# Nanobody swaps against a Mycobacteriales thioesterase

The target is a thioesterase from Mycobacteriales, and the sequence used here may be one domain of it. The site takes in its N-terminal tail, a loop with flanking helices, a short loop leading into a strand, and a strand and tail near the C-terminus.

Target sequence: MAVRGKHFELSGLEFLRALASGELEHSPIAHTLGFRVTEAKEGSATIELEPAEFLYNAVGSVHGGAVTAIADSAMGFAVSTTLPASVGYTTLDLNIRFLRPVTEETGTIRATGYAEHSGRTTATARAEIRDSDDRLLASATARCMILRPESS

Starting nanobody: QVQLQESGGGLVQPGGSLRLSCAASGFIHGYYIMSWVRQAPGEGREWVSSIGTFGRSPYYDDSVKGRFTIARDNVKNTLYLLMDSLKSDDTAVYYCTTMRLDVRKTKLKRVWGQGTQVTVSS

Backbone model:
Amino acid sequence: MAVRGKHFELSGLEFLRALASGELEHSPIAHTLGFRVTEAKEGSATIELEPAEFLYNAVGSVHGGAVTAIADSAMGFAVSTTLPASVGYTTLDLNIRFLRPVTEETGTIRATGYAEHSGRTTATARAEIRDSDDRLLASATARCMILRPESS
Amino acid sequence: QVQLQESGGGLVQPGGSLRLSCAASGFIHGYYIMSWVRQAPGEGREWVSSIGTFGRSPYYDDSVKGRFTIARDNVKNTLYLLMDSLKSDDTAVYYCTTMRLDVRKTKLKRVWGQGTQVTVSS
Repeated sequence: MAVRGKHFELSGLEFLRALASGELEHSPIAHTLGFRVTEAKEGSATIELEPAEFLYNAVGSVHGGAVTAIADSAMGFAVSTTLPASVGYTTLDLNIRFLRPVTEETGTIRATGYAEHSGRTTATARAEIRDSDDRLLASATARCMILRPESS
Repeated sequence: QVQLQESGGGLVQPGGSLRLSCAASGFIHGYYIMSWVRQAPGEGREWVSSIGTFGRSPYYDDSVKGRFTIARDNVKNTLYLLMDSLKSDDTAVYYCTTMRLDVRKTKLKRVWGQGTQVTVSS
């Protein structure tokens, strides 16, 4: 059942660009952690987060889980940029390596996700998390399941 | 499972106003966008307006911008379309629709309401 309308069903890339521009509202997890999409291209997506004390672990750095959340989001968003309208994804596995601690002194951190392979049923991606001086803070890999519409 | 039921359609004169409602029922989990779509007699379906998960960031087809307002009430699980300055070419059946993740089947499912008729008579 085709529906006419430029913005009825957005491709993944269109959707992420609408998030980056502020035309659409970010997901609940983005609001909870304070991150936002700043850029999306075919096969890649960039997320920014301002470190803040409410993200800290007990020893005074951004919790590894928070860094992991933006890495996962960047990788999933990168996969999403390769998907047509009505097709989504969900993360199946996720691996992250932390190289440097993140604090408020780090400043804005950027997670850039890259889709490496997008097959029919699964996709793989990687991410790099960097500070404003382009210093690598963490790196990650993920595998995603592709969520397709039911046959009507 | 989610079911959608539209109401509030009717006959109105040009320049008049109507408020459409779409009640969602069933267990609602997950993230989704809700939309209004219309279909005039003998024509294809036409997107009208959508609104995001938290009832923020509404967006509209150019043909209705400034005249129609979409809103949602997440407490009542109800989507609204406030239609002002109605024109004869707004005459159509209006449907609400959403896309849902079926976690157990790992599939996306589009759900449609049955529609409500809006007639703008000149």

All structures and binding outcomes here are computed, and would take experiments to confirm. Numbering runs sequentially along each chain, without an antibody scheme, and CDR1 to CDR3 are the binder's variable loops. Each round is compared with the baseline, the best design up to that point.

## Round 1: K107W

Once K107W is introduced, the predicted interaction with the target weakens. In CDR3, binder Lys107 lies against target Glu150, while the tryptophan variant cannot be placed reliably. A flexible, positive side chain probably suits this acidic neighbour better than a bulky neutral ring. The starting design remains the baseline.

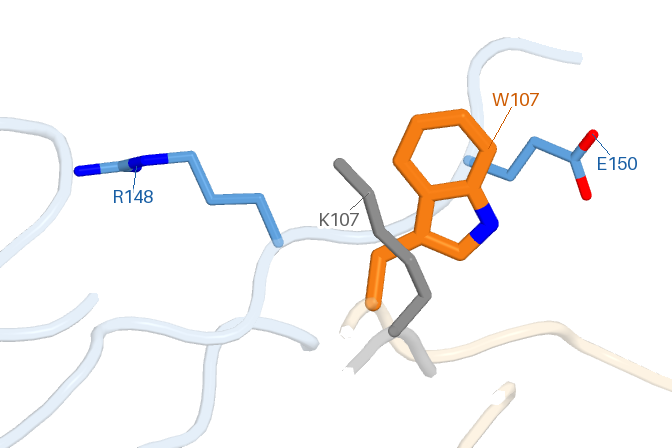
K107W beside target Arg148 and Glu150, with the old side chain gray, the new one orange and target residues blue. Here and below, any dashes link polar atoms that lie close in one sampled model; the text counts only contacts that most of the models share.

## Round 2: M99D and K107L

With M99D and K107L in place, the binder is predicted to bind far more loosely. In the baseline's CDR3, Met99 grazes target Ser86 and Lys107 meets target Glu150. The variant yields no dependable complex. Both swaps make the loop less positive near an acidic residue, which may hurt, but their effects cannot be separated. Neither is kept.

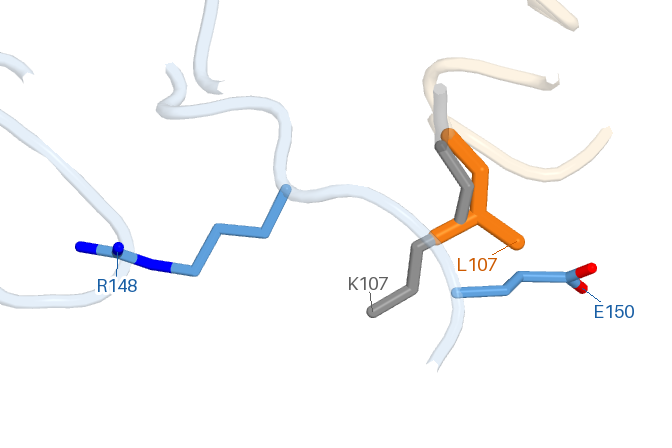
K107L with target Arg148 and Glu150.

## Round 3: Y31L

The computed verdict on Y31L is beneficial. Binder Tyr31, in CDR1, rests on target Pro28, whereas leucine makes no lasting contact. Its neighbour Tyr32 now reaches target Phe15 and His26 and hydrogen-bonds to the backbone of target Glu25. In exchange, binder Arg56 loses its salt bridge to Glu25, and binder Ser57 its bond to that residue's backbone. The smaller side chain may let Tyr32 settle against the target. Y31L enters the baseline.

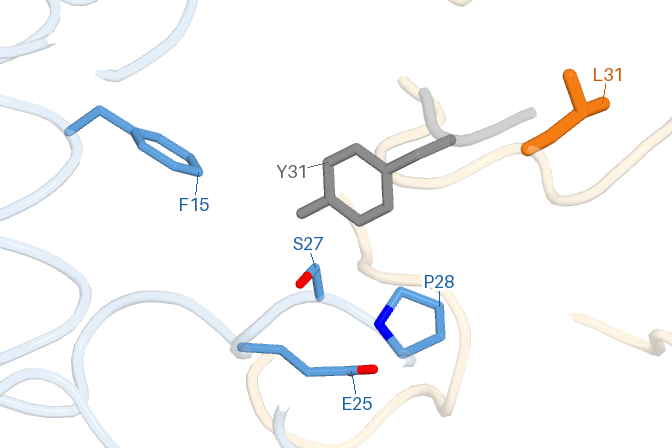
Y31L with target Phe15, Glu25, Ser27 and Pro28.

## Round 4: M99Y

Once M99Y is introduced, the modelled interaction weakens sharply. Binder Met99 only brushes target Ser86, and the variant's placement is too uncertain to show new contacts. A rigid ring may fit poorly where methionine can bend, though such a faint contact does not explain the size of the loss. Met99 stays.

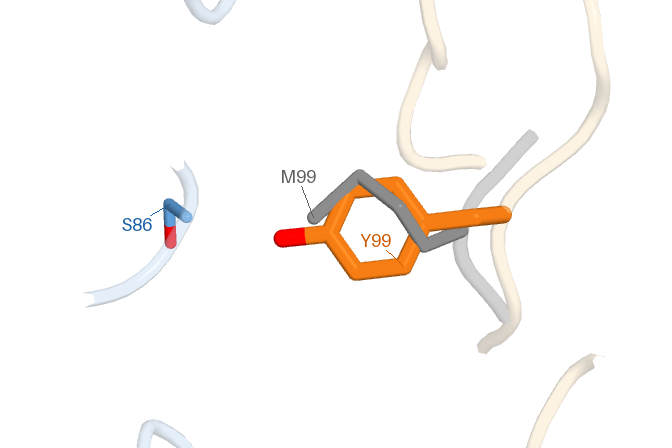
M99Y laid onto the earlier design's pose, beside target Ser86.

## Round 5: T97M and L108D

The variant carrying T97M and L108D is expected to bind much more loosely. In CDR3, Thr97 touches target Phe8, while Leu108 sits against target Val87 and Leu147 and pairs its backbone with target Arg148 and Glu150. No reliable arrangement emerges after the swaps. Burying a charge in that hydrophobic patch is a plausible cost, but the larger Met97 could contribute. Both are dropped.

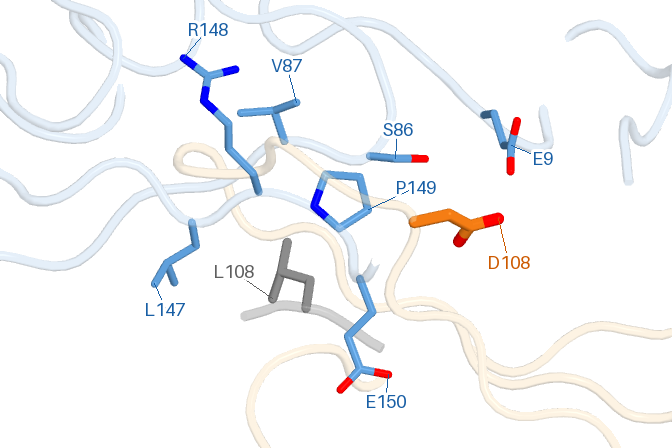
L108D laid onto the earlier design's pose, among target residues including Val87, Leu147, Arg148 and Glu150.

## Round 6: Y32I

For Y32I, the predicted verdict is strongly detrimental. Binder Tyr32 lies against target Phe15, His26 and Ser27 and bonds to the Glu25 backbone; isoleucine holds no steady contact. In CDR2, Thr53 and Phe54 also lose their backbone hydrogen bonds to target Glu25, and Thr53 leaves target Pro28. The tyrosine seems to help seat both loops in a way a short, branched side chain cannot. The baseline stands.

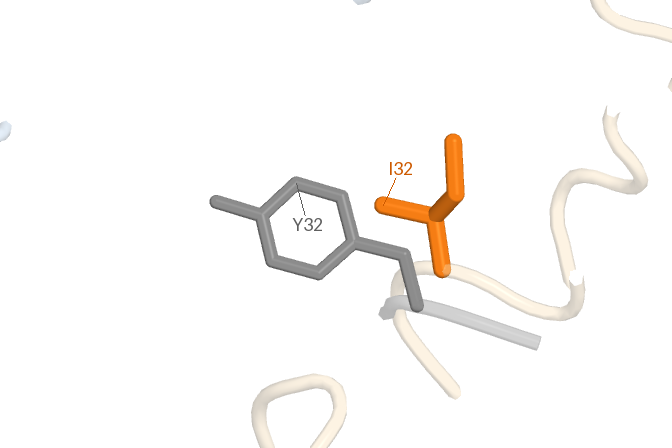
Y32I, with the old binder laid onto the new pose.

## Round 7: K109H

Once K109H is made, the computed interaction weakens. In CDR3, Lys109 leans on target Glu150, and histidine forms a hydrogen bond there instead. Binder Ser57 regains its bond to the target Glu25 backbone, but binder Tyr32 loses its own, along with its contacts to target Phe15 and His26. These losses, perhaps with the reduced positive charge, appear to outweigh the gains. Lys109 is retained.

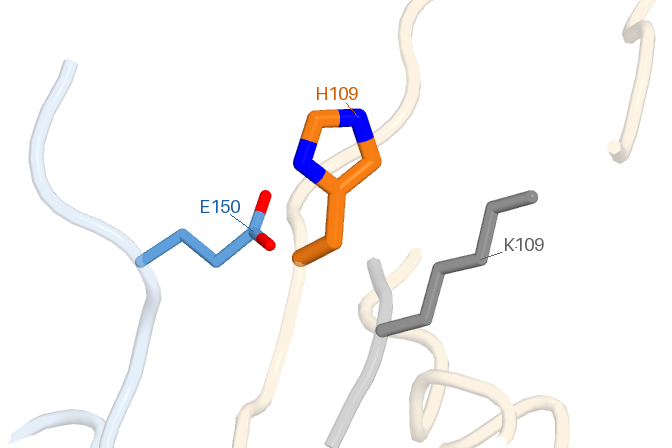
K109H beside target Glu150.

## Round 8: R56H

With R56H, the binder is modelled as holding the target far more loosely. In the baseline, Arg56 of CDR2 lies along target Glu25 and His31, bonding to Glu25 through its backbone and also to His31. The variant has no trustworthy placement. Histidine, shorter and mostly neutral, probably lacks the reach and charge that suit this spot. The swap is discarded.

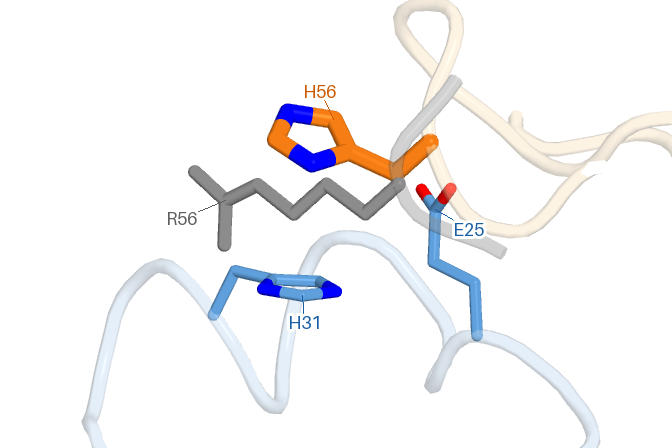
R56H laid onto the earlier design's pose, with target Glu25 and His31.

## Round 9: Y32F and S57R

The computed verdict on Y32F with S57R is strongly detrimental. Binder Phe32 keeps none of the tyrosine's steady contacts. In CDR2, Arg57 preserves serine's bond to the target Gly22 backbone and its contact with target Leu24, and adds target Glu23 and Glu25. However, binder Thr53 and Phe54 lose their backbone bonds to Glu25, and Phe54 leaves target His31. The missing tyrosine hydroxyl is a suspect, though this pair cannot isolate it. Neither swap carries forward.

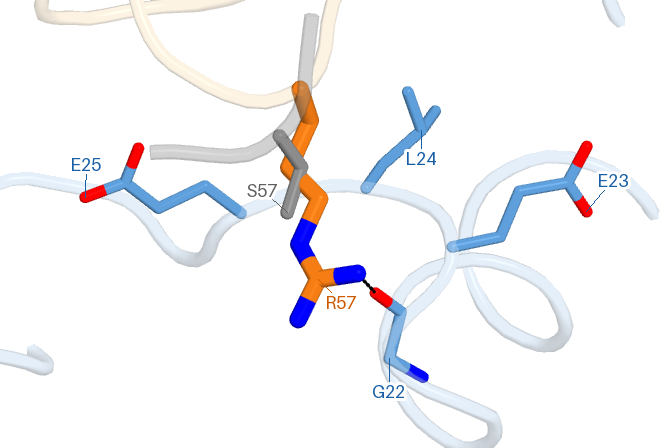
S57R with target Gly22, Glu23, Leu24 and Glu25.

## Round 10: G52Y and L108D

Once G52Y and L108D are introduced, the predicted interaction weakens greatly, leaving no reliable complex. Gly52 in CDR2 just skims target Glu25, so a ring there might crowd the loop. Aspartate again replaces the binder leucine that covers target Val87 and Leu147. Both pairs containing L108D fare badly, which casts suspicion on it without proving it responsible. The baseline is unchanged.

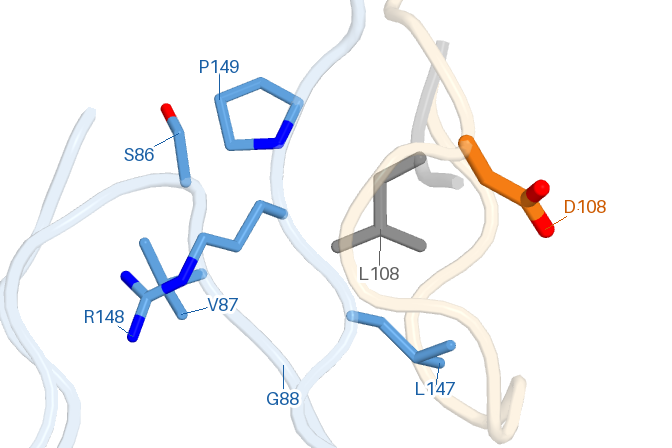
L108D laid onto the earlier design's pose, near target Ser86 to Gly88 and Leu147 to Pro149.

## Round 11: R56Q and K109N

With R56Q and K109N, the binder is expected to bind far more loosely. Binder Arg56 normally meets target Glu25 and His31, and binder Lys109 meets target Glu150; where their replacements sit is uncertain. Each swap puts a shorter, neutral amide in place of a positive group beside a glutamate, so either could be costly. Both are set aside.

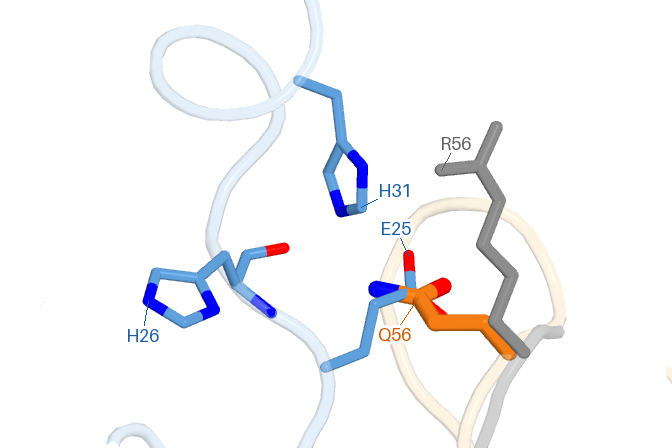
R56Q laid onto the earlier design's pose, with target Glu25, His26 and His31.

## Round 12: M99W

For M99W, the modelled verdict is strongly detrimental. The light touch of binder Met99 on target Ser86 gives way to a complex too uncertain to read. Together with M99Y, this suggests that the position tolerates large rings poorly, perhaps because they reshape CDR3. Methionine remains.

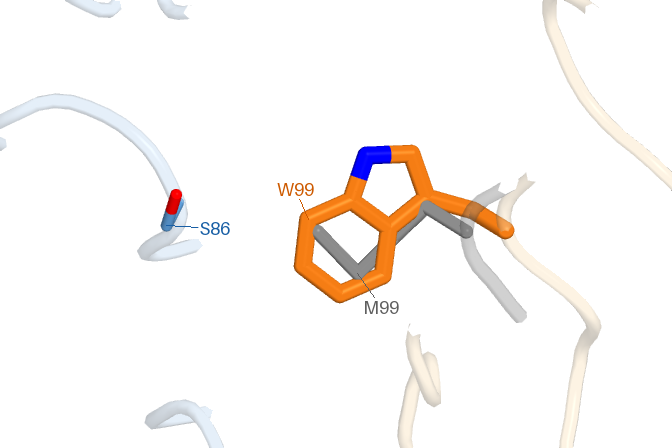
M99W laid onto the earlier design's pose, beside target Ser86.

## Round 13: Y59M

Once Y59M is introduced, the predicted interaction strengthens. Tyr59 in CDR2 contacts target His7 and Leu24. Methionine keeps both and adds target Glu23, while binder Ile33 also comes against Leu24. A flexible hydrophobic chain may follow this surface more closely than a flat ring. Y59M joins Y31L in the baseline.

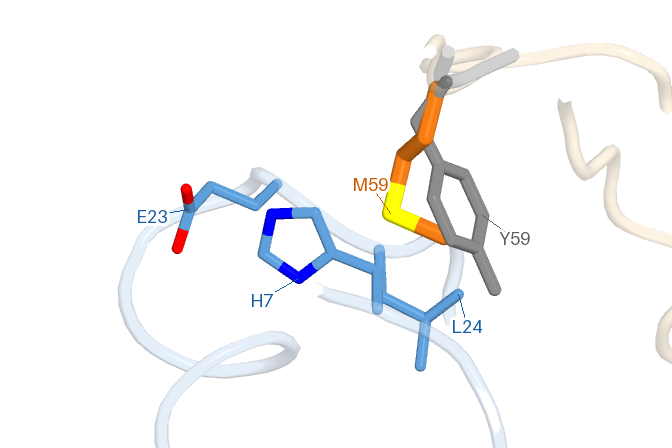
Y59M with target His7, Glu23 and Leu24.

## Round 14: G55S and T106L

With G55S and T106L, the binder is predicted to bind more tightly. Ser55 in CDR2 keeps glycine's backbone bond to target Glu25, and Leu106 in CDR3 rests on target Met145 as threonine does. Leucine may be the better hydrophobic partner, but the unchanged contacts neither explain the gain nor assign it to one swap. Both enter the baseline.

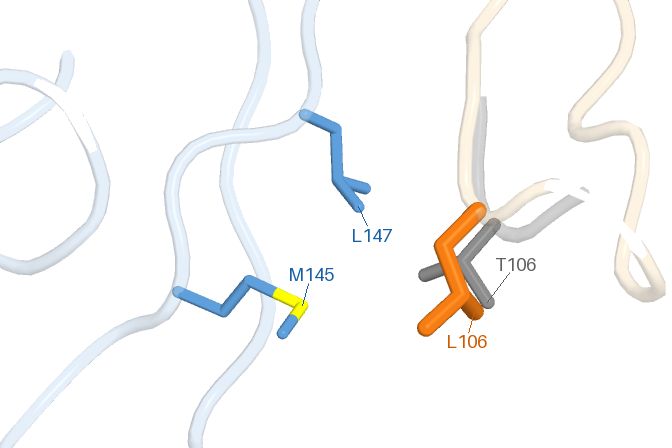
T106L with target Met145 and Leu147.

## Round 15: Y32F

The computed verdict on Y32F alone is strongly detrimental. Without its hydroxyl, the binder's ring loses target Phe15, His26 and Ser27 as well as the bond to the Glu25 backbone. Binder Ile33 leaves target Leu24, and binder Thr53 and Phe54 lose their bonds to Glu25. Binder Arg56 and Ser57 recover their starting links to Glu25, which does not compensate. The hydroxyl likely anchors this whole arrangement, so Tyr32 stays.

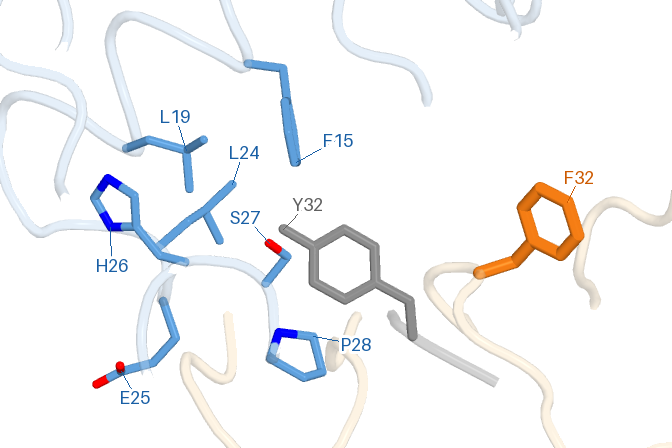
Y32F with target Phe15, Leu19 and Leu24 to Pro28.

## Round 16: H29S and M99Y

Once H29S and M99Y are introduced, the modelled interaction weakens greatly. Position 29 in CDR1 has no lasting target contact before or after. Binder Tyr99 goes beyond methionine's faint touch, resting on target Ser86 and hydrogen-bonding to it and to target Glu9. Yet binder Tyr32 loses its hold on target Glu25, His26 and Ser27. Round 4 suggests M99Y could suffice for the loss, while the effect of H29S is unknown. Neither is kept.

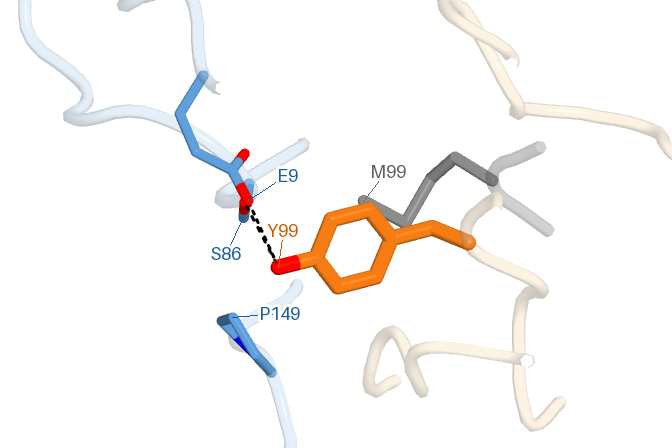
M99Y with target Glu9, Ser86 and Pro149.

## Final design: Y31L, G55S, Y59M and T106L

The best design is the baseline from round 14. It is predicted to bind far better than the start, with moderate confidence in its modelled interface.

Final sequence: QVQLQESGGGLVQPGGSLRLSCAASGFIHGLYIMSWVRQAPGEGREWVSSIGTFSRSPMYDDSVKGRFTIARDNVKNTLYLLMDSLKSDDTAVYYCTTMRLDVRKLKLKRVWGQGTQVTVSS

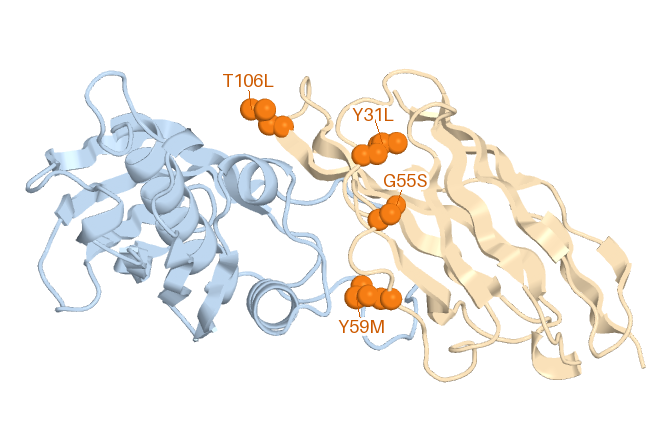
The whole final complex, with the target pale blue, the binder pale orange and the side chains that differ from the start as orange spheres.

## What this target wants

The predictions favor a binder organized around target Glu25. Binder position 32 calls for tyrosine, whose ring and hydroxyl neither isoleucine nor phenylalanine replaces. The backbone of binder residues 53 to 56 bonds to Glu25, and long, positive arginine suits position 56. Leucine at 31 and methionine at 59 each do better than tyrosine.

In CDR3, the favored design sets Leu101, Leu106 and Leu108 against the hydrophobic patch of target Val87, Met145 and Leu147, although Leu106 is only tested together with Ser55. Lysines at binder positions 107 and 109 suit the surroundings of target Glu150. Framework residues Val37, Arg45, Trp47 and Trp112 hold the target's N-terminal tail in the model, but no swap tests them.

The predictions argue against large rings at binder position 99, against removing positive side chains near the target's glutamates and, less certainly, against aspartate at 108. They also disfavor swaps that gain local hydrogen bonds while unseating binder Tyr32.